An exposed phenylalanine, projecting from a helix beside a valine and a methionine, marks the binding site on the target, a CheY-like receiver domain-containing protein from Acidobacteriaceae. The binder is a 65-residue minibinder. All structures and outcomes here are computed, not measured.

Target sequence: MRPKKVILCVNNNEQELSVLRFMLMTNGYRVLSASNGHEAIAIFANAPQVDLVLADTTMPGMNGVQFAERLKRVRYHAPTILLGDAQAMNGDIHVADAVLARKNCSSQELLERIKVMSARKRGPRKGAMRMPPMEQLAAAS

Starting binder: QFFFFDFSSSGSGKESIIRQIAILEELMEQMERLYRKGLISKKTFEKQKKRFREEVQKLFDKLMQ

Here is the predicted structure of the unmutated complex.
Amino acid sequence: MRPKKVILCVNNNEQELSVLRFMLMTNGYRVLSASNGHEAIAIFANAPQVDLVLADTTMPGMNGVQFAERLKRVRYHAPTILLGDAQAMNGDIHVADAVLARKNCSSQELLERIKVMSARKRGPRKGAMRMPPMEQLAAAS
Amino acid sequence: QFFFFDFSSSGSGKESIIRQIAILEELMEQMERLYRKGLISKKTFEKQKKRFREEVQKLFDKLMQ
């Protein structure tokens, strides 16, 4: 028996949050929901484990980049996906582990990214299976 | 039975996505209850759960466009 991965969804759009929550639940995830960054930080600080954070970039009061930066200071590092528009991605986006454009984000692509990034706790250590990414081979800079 | 998720009028009217999700959640709870009572097989339960998953993924794709 394996425990379900826990996804923290942060989105101030009620319709989007409702759809995301149910979609993830039917795909075998447990979901924690927050409608703003402050709520999300409180949930993240008190939850036993969060395996991935999915946050919208256009939250009032605290944008997704500011939110991702705050998360790094609270507890463990949790993989973080920011969902938003390209222009809303200005700032220090490397605080997030992935950034997805809203307009080209299909359910299939999002679910695949969540599956990969929320993979169970580190099985193989980095030294056991380290291969260069294909982009390193293509970028002879 | 007296509802379908059919929008055959194809109007992009003001149906509430939240209401559609609430209906799907209720139906899924009923299916889970039937499965726990042994009134439907595991195969039937998983097939119906896949249908609900496909429906909400369609809603997501439309919402994100």

That phenylalanine is target F22, and the binder's helix 2 meets it with I21, L24, E25 and M28. Binder helix 3 lies along target V19, M23, T26 and N27 and reaches the loop before S107. Each trial edits the incumbent, the best binder so far.

## Trial 1: position 60

The modeled edit is F to W at position 60, and it appears to enhance binding. On helix 3, F60 sits among target V19, L20, M23 and L110. Tryptophan keeps these contacts, reaches target L83 and hydrogen-bonds to the backbone of C105, while binder M64 also draws closer to that loop. The larger ring probably fills the pocket better, and its NH offers a donor that phenylalanine lacks. The edit is kept.

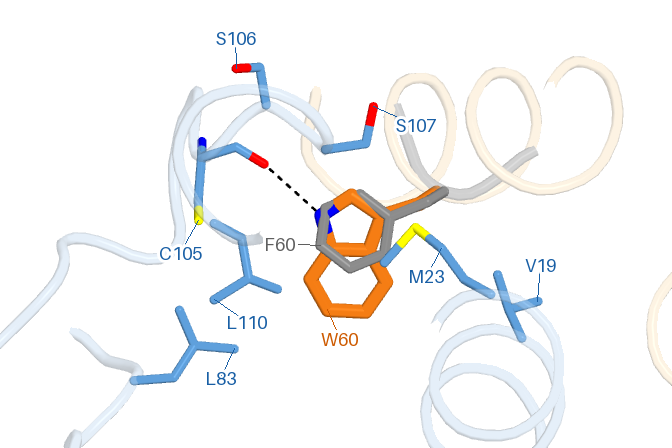
F to W at position 60, old side chain gray and new orange, with target residues including M23, L83 and C105 in blue. The close-ups each come from a single predicted structure, whose polar contacts are dashed; the description keeps to bonds found in a majority of the models.

## Trial 2: positions 28 and 52

Predicted affinity improves after M to L at position 28 and F to I at position 52. M28 on helix 2 only grazes target F22, whereas leucine rests against it, and position 52 on helix 3 touches the same ring before and after. A snugger hydrophobic fit is plausible, though neither edit is tested alone. Both carry forward.

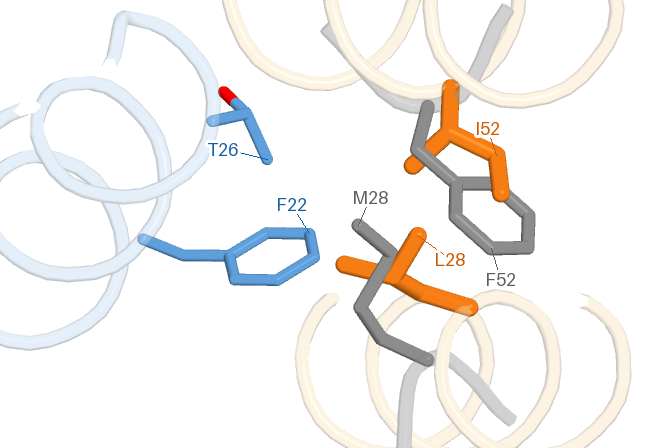
M to L at position 28 and F to I at position 52, with target F22 and T26.

## Trial 3: along helix 3

With K to F at position 49, R to Q at 53, V to A at 56 and Q to Y at 57, the modeled association seems to improve. F49 lies against target T26, which lysine only brushes. Q53 preserves the hydrogen bond to the T26 backbone, and Y57 preserves the one to target N27 while setting a ring against M23 and L111. The smaller A56 keeps target F22 but releases M23, and binder E25 loses its salt bridge to target R21. Added aromatic packing may outweigh these losses, but no edit can be singled out. All four enter the incumbent.

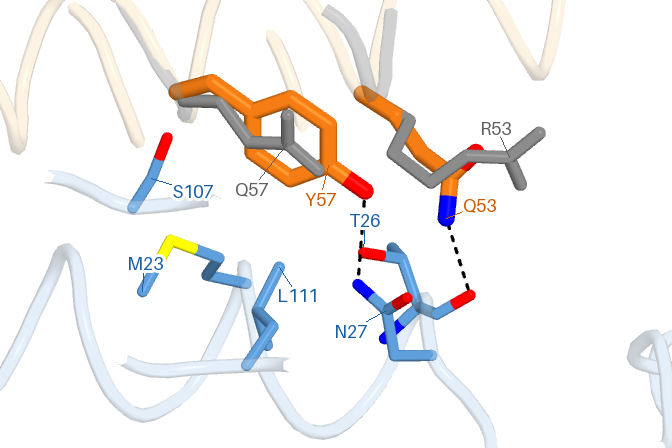
Q to Y at position 57 and R to Q at position 53 near target T26, N27 and L111, with the old binder overlaid on the new pose.

## Trial 4: positions 17, 21, 53 and 57

In the variant with I to N at position 17, I to L at 21, Q to Y at 53 and Y to M at 57, predicted binding is far weaker than in the incumbent. On helix 2, N17 scarcely reaches target Q15, while L21 keeps isoleucine's partners. Y53 and M57 still touch the target but forfeit the hydrogen bonds to T26 and N27, a likely part of the cost. The edits are dropped.

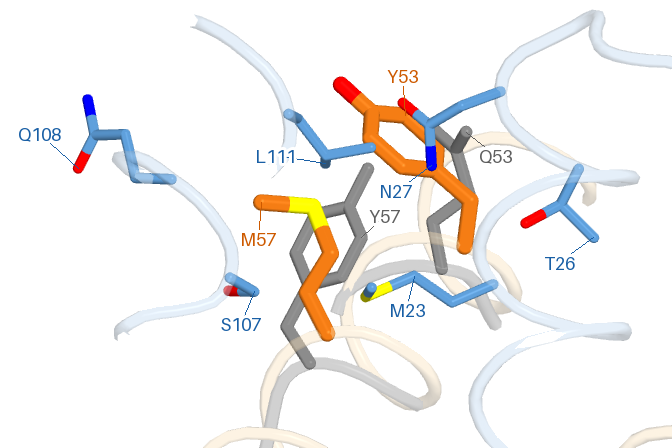
Y to M at position 57 and Q to Y at position 53, with target M23, T26, N27 and S107.

## Trial 5: positions 25 and 63

Modeled together, E to F at position 25 and L to H at position 63 appear to impair binding severely. F25 extends from target F22 to M23 and T26. H63, on helix 3, trades leucine's packing against target Q15, E16 and V19 for a hydrogen bond to E16, and binder L59 also leaves V19. The new contacts may not repay the lost cover over V19. Neither edit is kept.

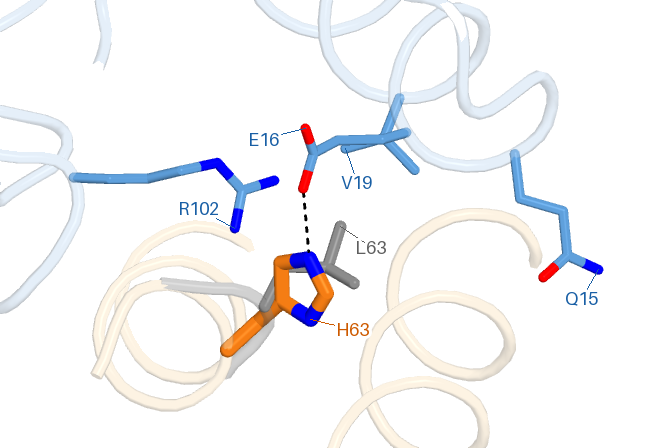
L to H at position 63, with target Q15, E16, V19 and R102.

## Trial 6: positions 25 and 60

Computed affinity falls sharply after E to D at position 25 and W to R at position 60. The binder cannot be placed reliably, so its new contacts are unknown. Putting a charge into the hydrophobic pocket that W60 fills is the likeliest cause, although the shorter acid beside target F22 may contribute. The incumbent stands.

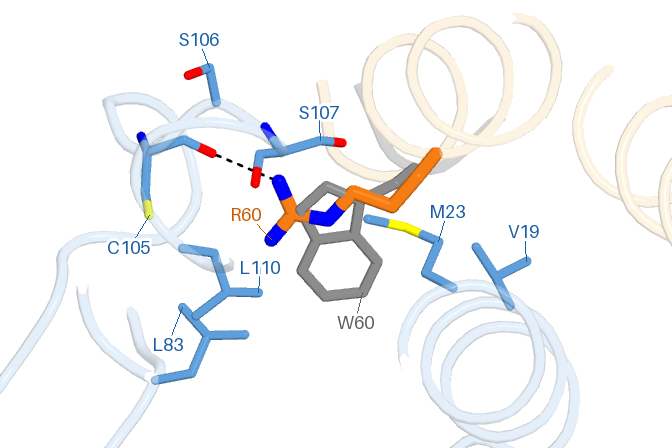
W to R at position 60, with target V19, M23, L83 and L110.

## Trial 7: positions 32 and 46

With E to D at position 32 and E to M at position 46, the predicted association seems to hold. These positions, on helices 2 and 3 respectively, make no lasting target contact before or after. The edits are not adopted.

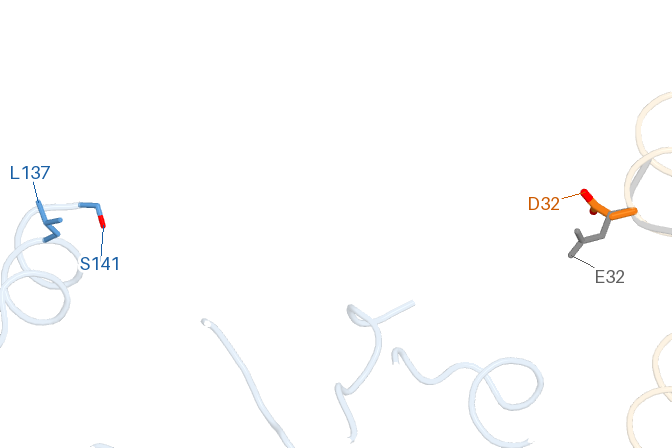
E to D at position 32, with target L137 and S141.

## Trial 8: position 32

In the variant with E to Q at position 32, modeled binding is about as strong as in the incumbent. Neither side chain engages the target steadily, so the charge seems dispensable. E32 stays.

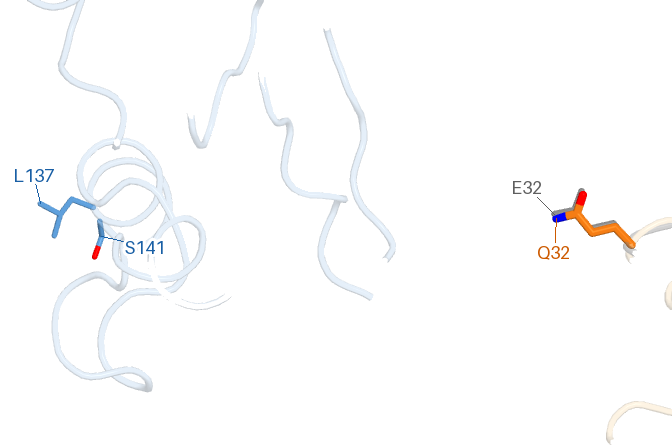
E to Q at position 32, with target L137 and S141.

## Trial 9: positions 45 and 53

The modeled edits are F to Y at position 45 and Q to L at position 53, and they appear to impair binding. Position 45 on helix 3 stays off the interface. Leucine cannot make glutamine's hydrogen bond to the target T26 backbone and only skims M23, T26 and N27. As in trial 4, losing that bond probably matters. Both edits are discarded.

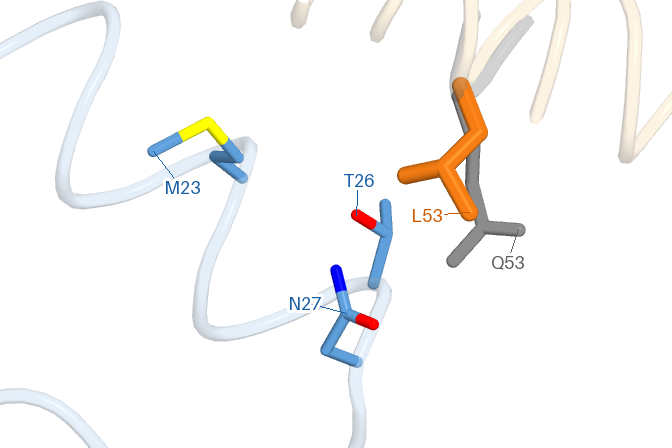
Q to L at position 53, with target M23, T26 and N27.

## Trial 10: position 64

Predicted affinity is essentially unchanged after M to Q at position 64. Near the end of helix 3, methionine lies against target E16, R102 and C105, whereas glutamine hydrogen-bonds to R102. The polar bond may offset the lost packing. The incumbent keeps M64.

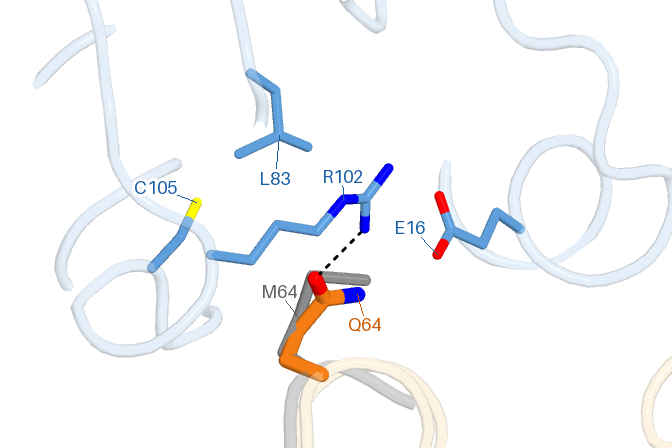
M to Q at position 64, with target E16, L83, R102 and C105.

## Trial 11: position 36

With R to H at position 36, the computed association seems to hold. This helix 2 position has no persistent target partner with either residue, and the edit is set aside.

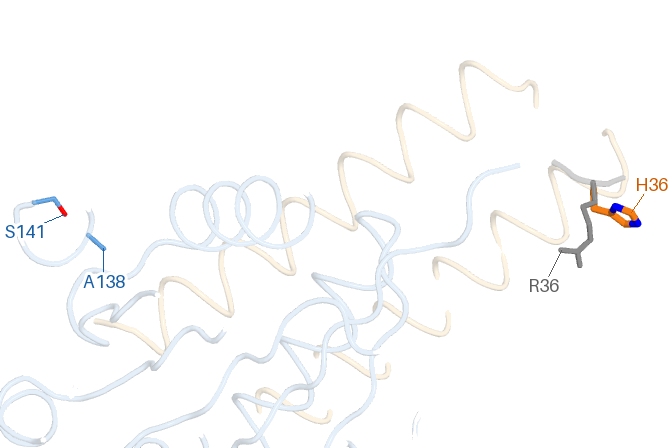
R to H at position 36, with target A138 and S141.

## Trial 12: positions 25 and 32

In the variant with E to Q at position 25 and E to K at position 32, expected binding roughly matches the incumbent's. Glutamine meets target F22 as glutamate does, suggesting that this contact needs no charge. Position 32 remains unengaged. Neither edit carries forward.

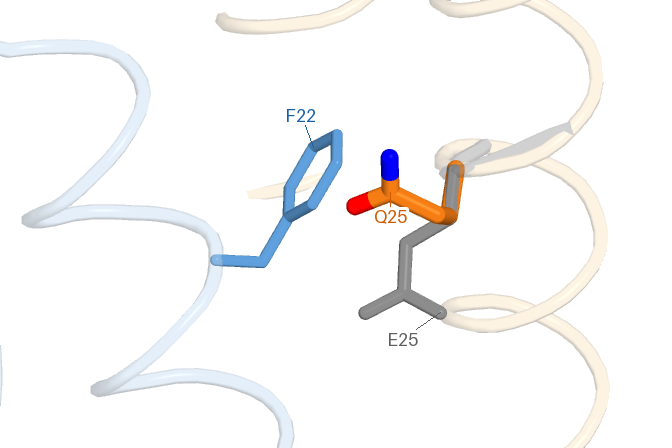
E to Q at position 25, with target F22.

## Trial 13: positions 17, 21, 46 and 63

Modeled here are I to A at position 17, I to M at 21, E to Q at 46 and L to E at 63, which appear to impair binding. A17 nearly loses target Q15, M21 gives up target S18, and position 46 still has no partner. E63 loses leucine's hold on target Q15, E16 and V19, perhaps repelled by E16. Thinner packing at this end of the target helix likely explains the decline. The incumbent remains.

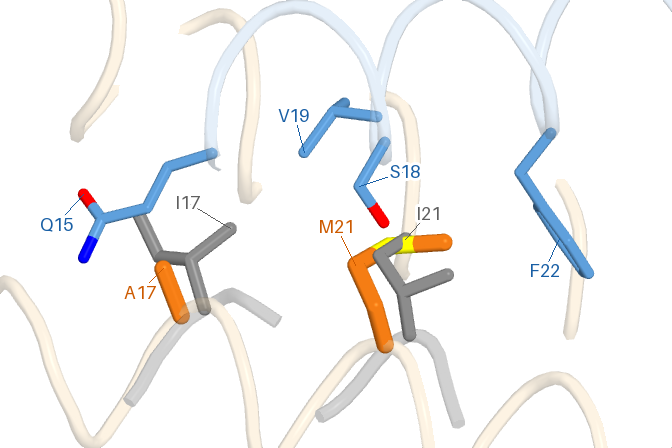
I to M at position 21 and I to A at position 17, with target Q15, S18, V19 and F22.

## Trial 14: leucine at 46

Computed affinity is about the same after E to L at position 46. Neither residue settles against the target. Binder M64 loses contact with target C105 at no evident cost. The edit is not kept.

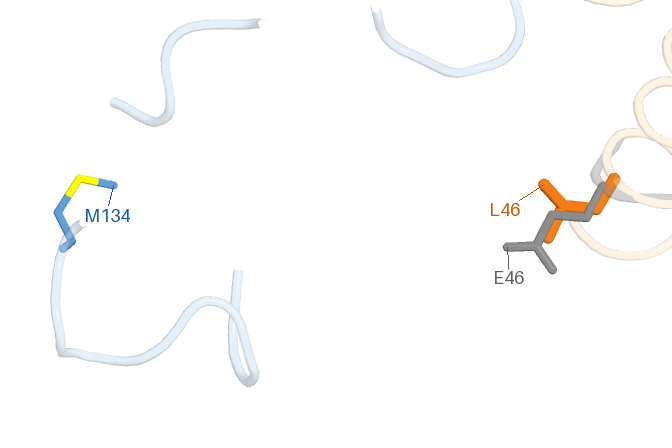
E to L at position 46, with target M134.

## Trial 15: methionine at 46

With E to M at position 46, the modeled association seems to hold. As in trial 7, methionine finds no stable partner, so hydrophobicity here appears to add nothing. E46 stays.

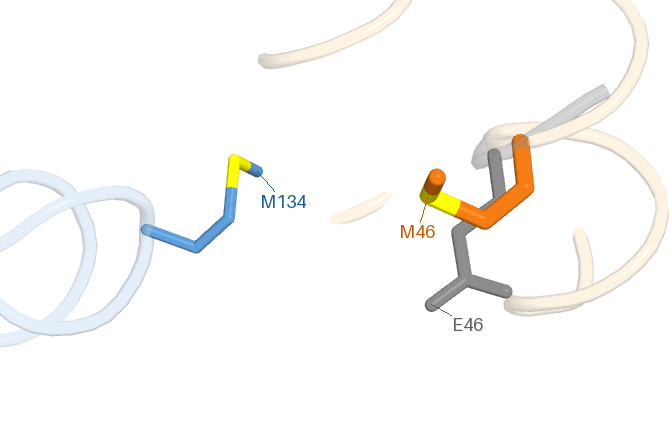
E to M at position 46, with target M134.

## Trial 16: position 42

In the variant with K to L at position 42, predicted binding is about as strong as in the incumbent. The position lies early in helix 3, without sustained target contact in either form. The edit is left out.

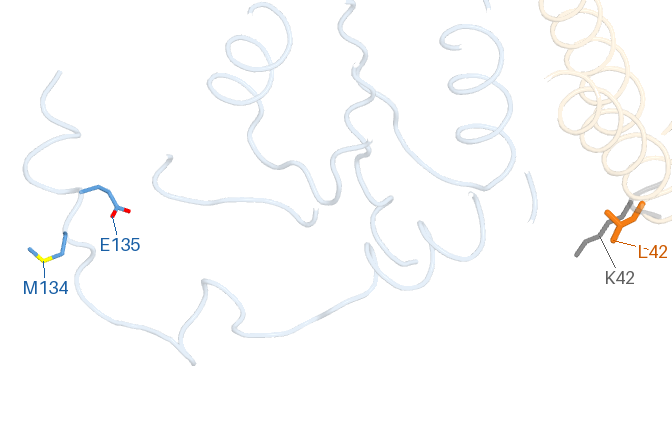
K to L at position 42, with target M134 and E135.

## Trial 17: positions 24, 25, 45 and 49

The modeled edits are L to R at position 24, E to Q at 25, F to W at 45 and F to V at 49, and they appear to impair binding greatly. R24 and Q25 still touch target F22, W45 stays off the interface, and V49 loses target T26. Since Q25 is tolerated in trial 12, suspicion falls mainly on the new positive charge beside F22 and the missing ring at 49. The edits are rejected.

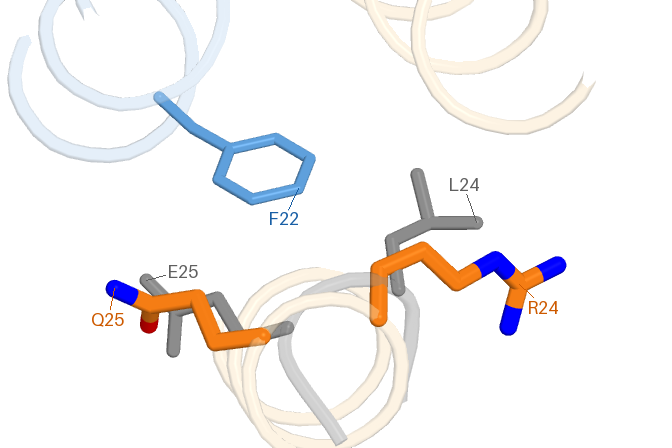
L to R at position 24 and E to Q at position 25, with target F22.

## The resulting design

The best design carries the edits of trials 1, 2 and 3. It is predicted to bind far better than the start, with a confidently modeled interface.

Final binder: QFFFFDFSSSGSGKESIIRQIAILEELLEQMERLYRKGLISKKTFEKQFKRIQEEAYKLWDKLMQ

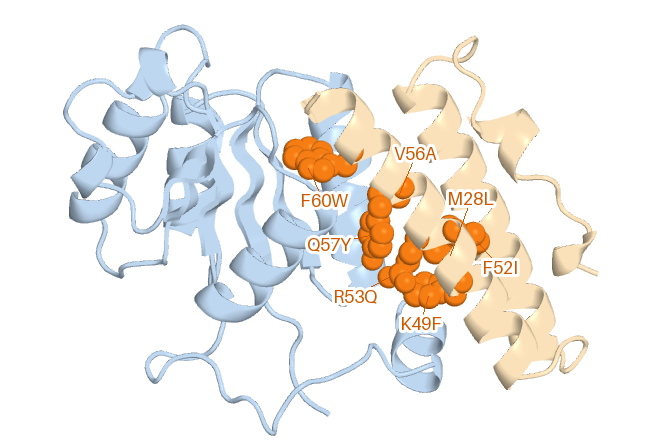
The whole complex, target pale blue and binder pale orange, with side chains that differ from the start as orange spheres.

The predictions favor a hydrophobic interface secured by well-placed hydrogen bonds. The clearest preference is tryptophan at binder position 60, filling the pocket by target L83 and bonding to the C105 backbone. Other preferences rest on combined edits: aliphatic side chains at 21, 24, 28 and 52 and alanine at 56 around target F22, an aromatic ring at 49 against T26, and nonpolar bulk at 17 and 63 near Q15. Binder Q53 and Y57 supply hydrogen bonds to target T26 and N27, and the unedited D61 bonds to S107.

Glutamine is tolerated at 25 and 64, and the edits tried at 32, 36, 42 and 46 make little difference. The predictions favor avoiding charge at 24, 60 and 63, smaller side chains at 17 and 49, and replacements at 53 or 57 that give up their hydrogen bonds.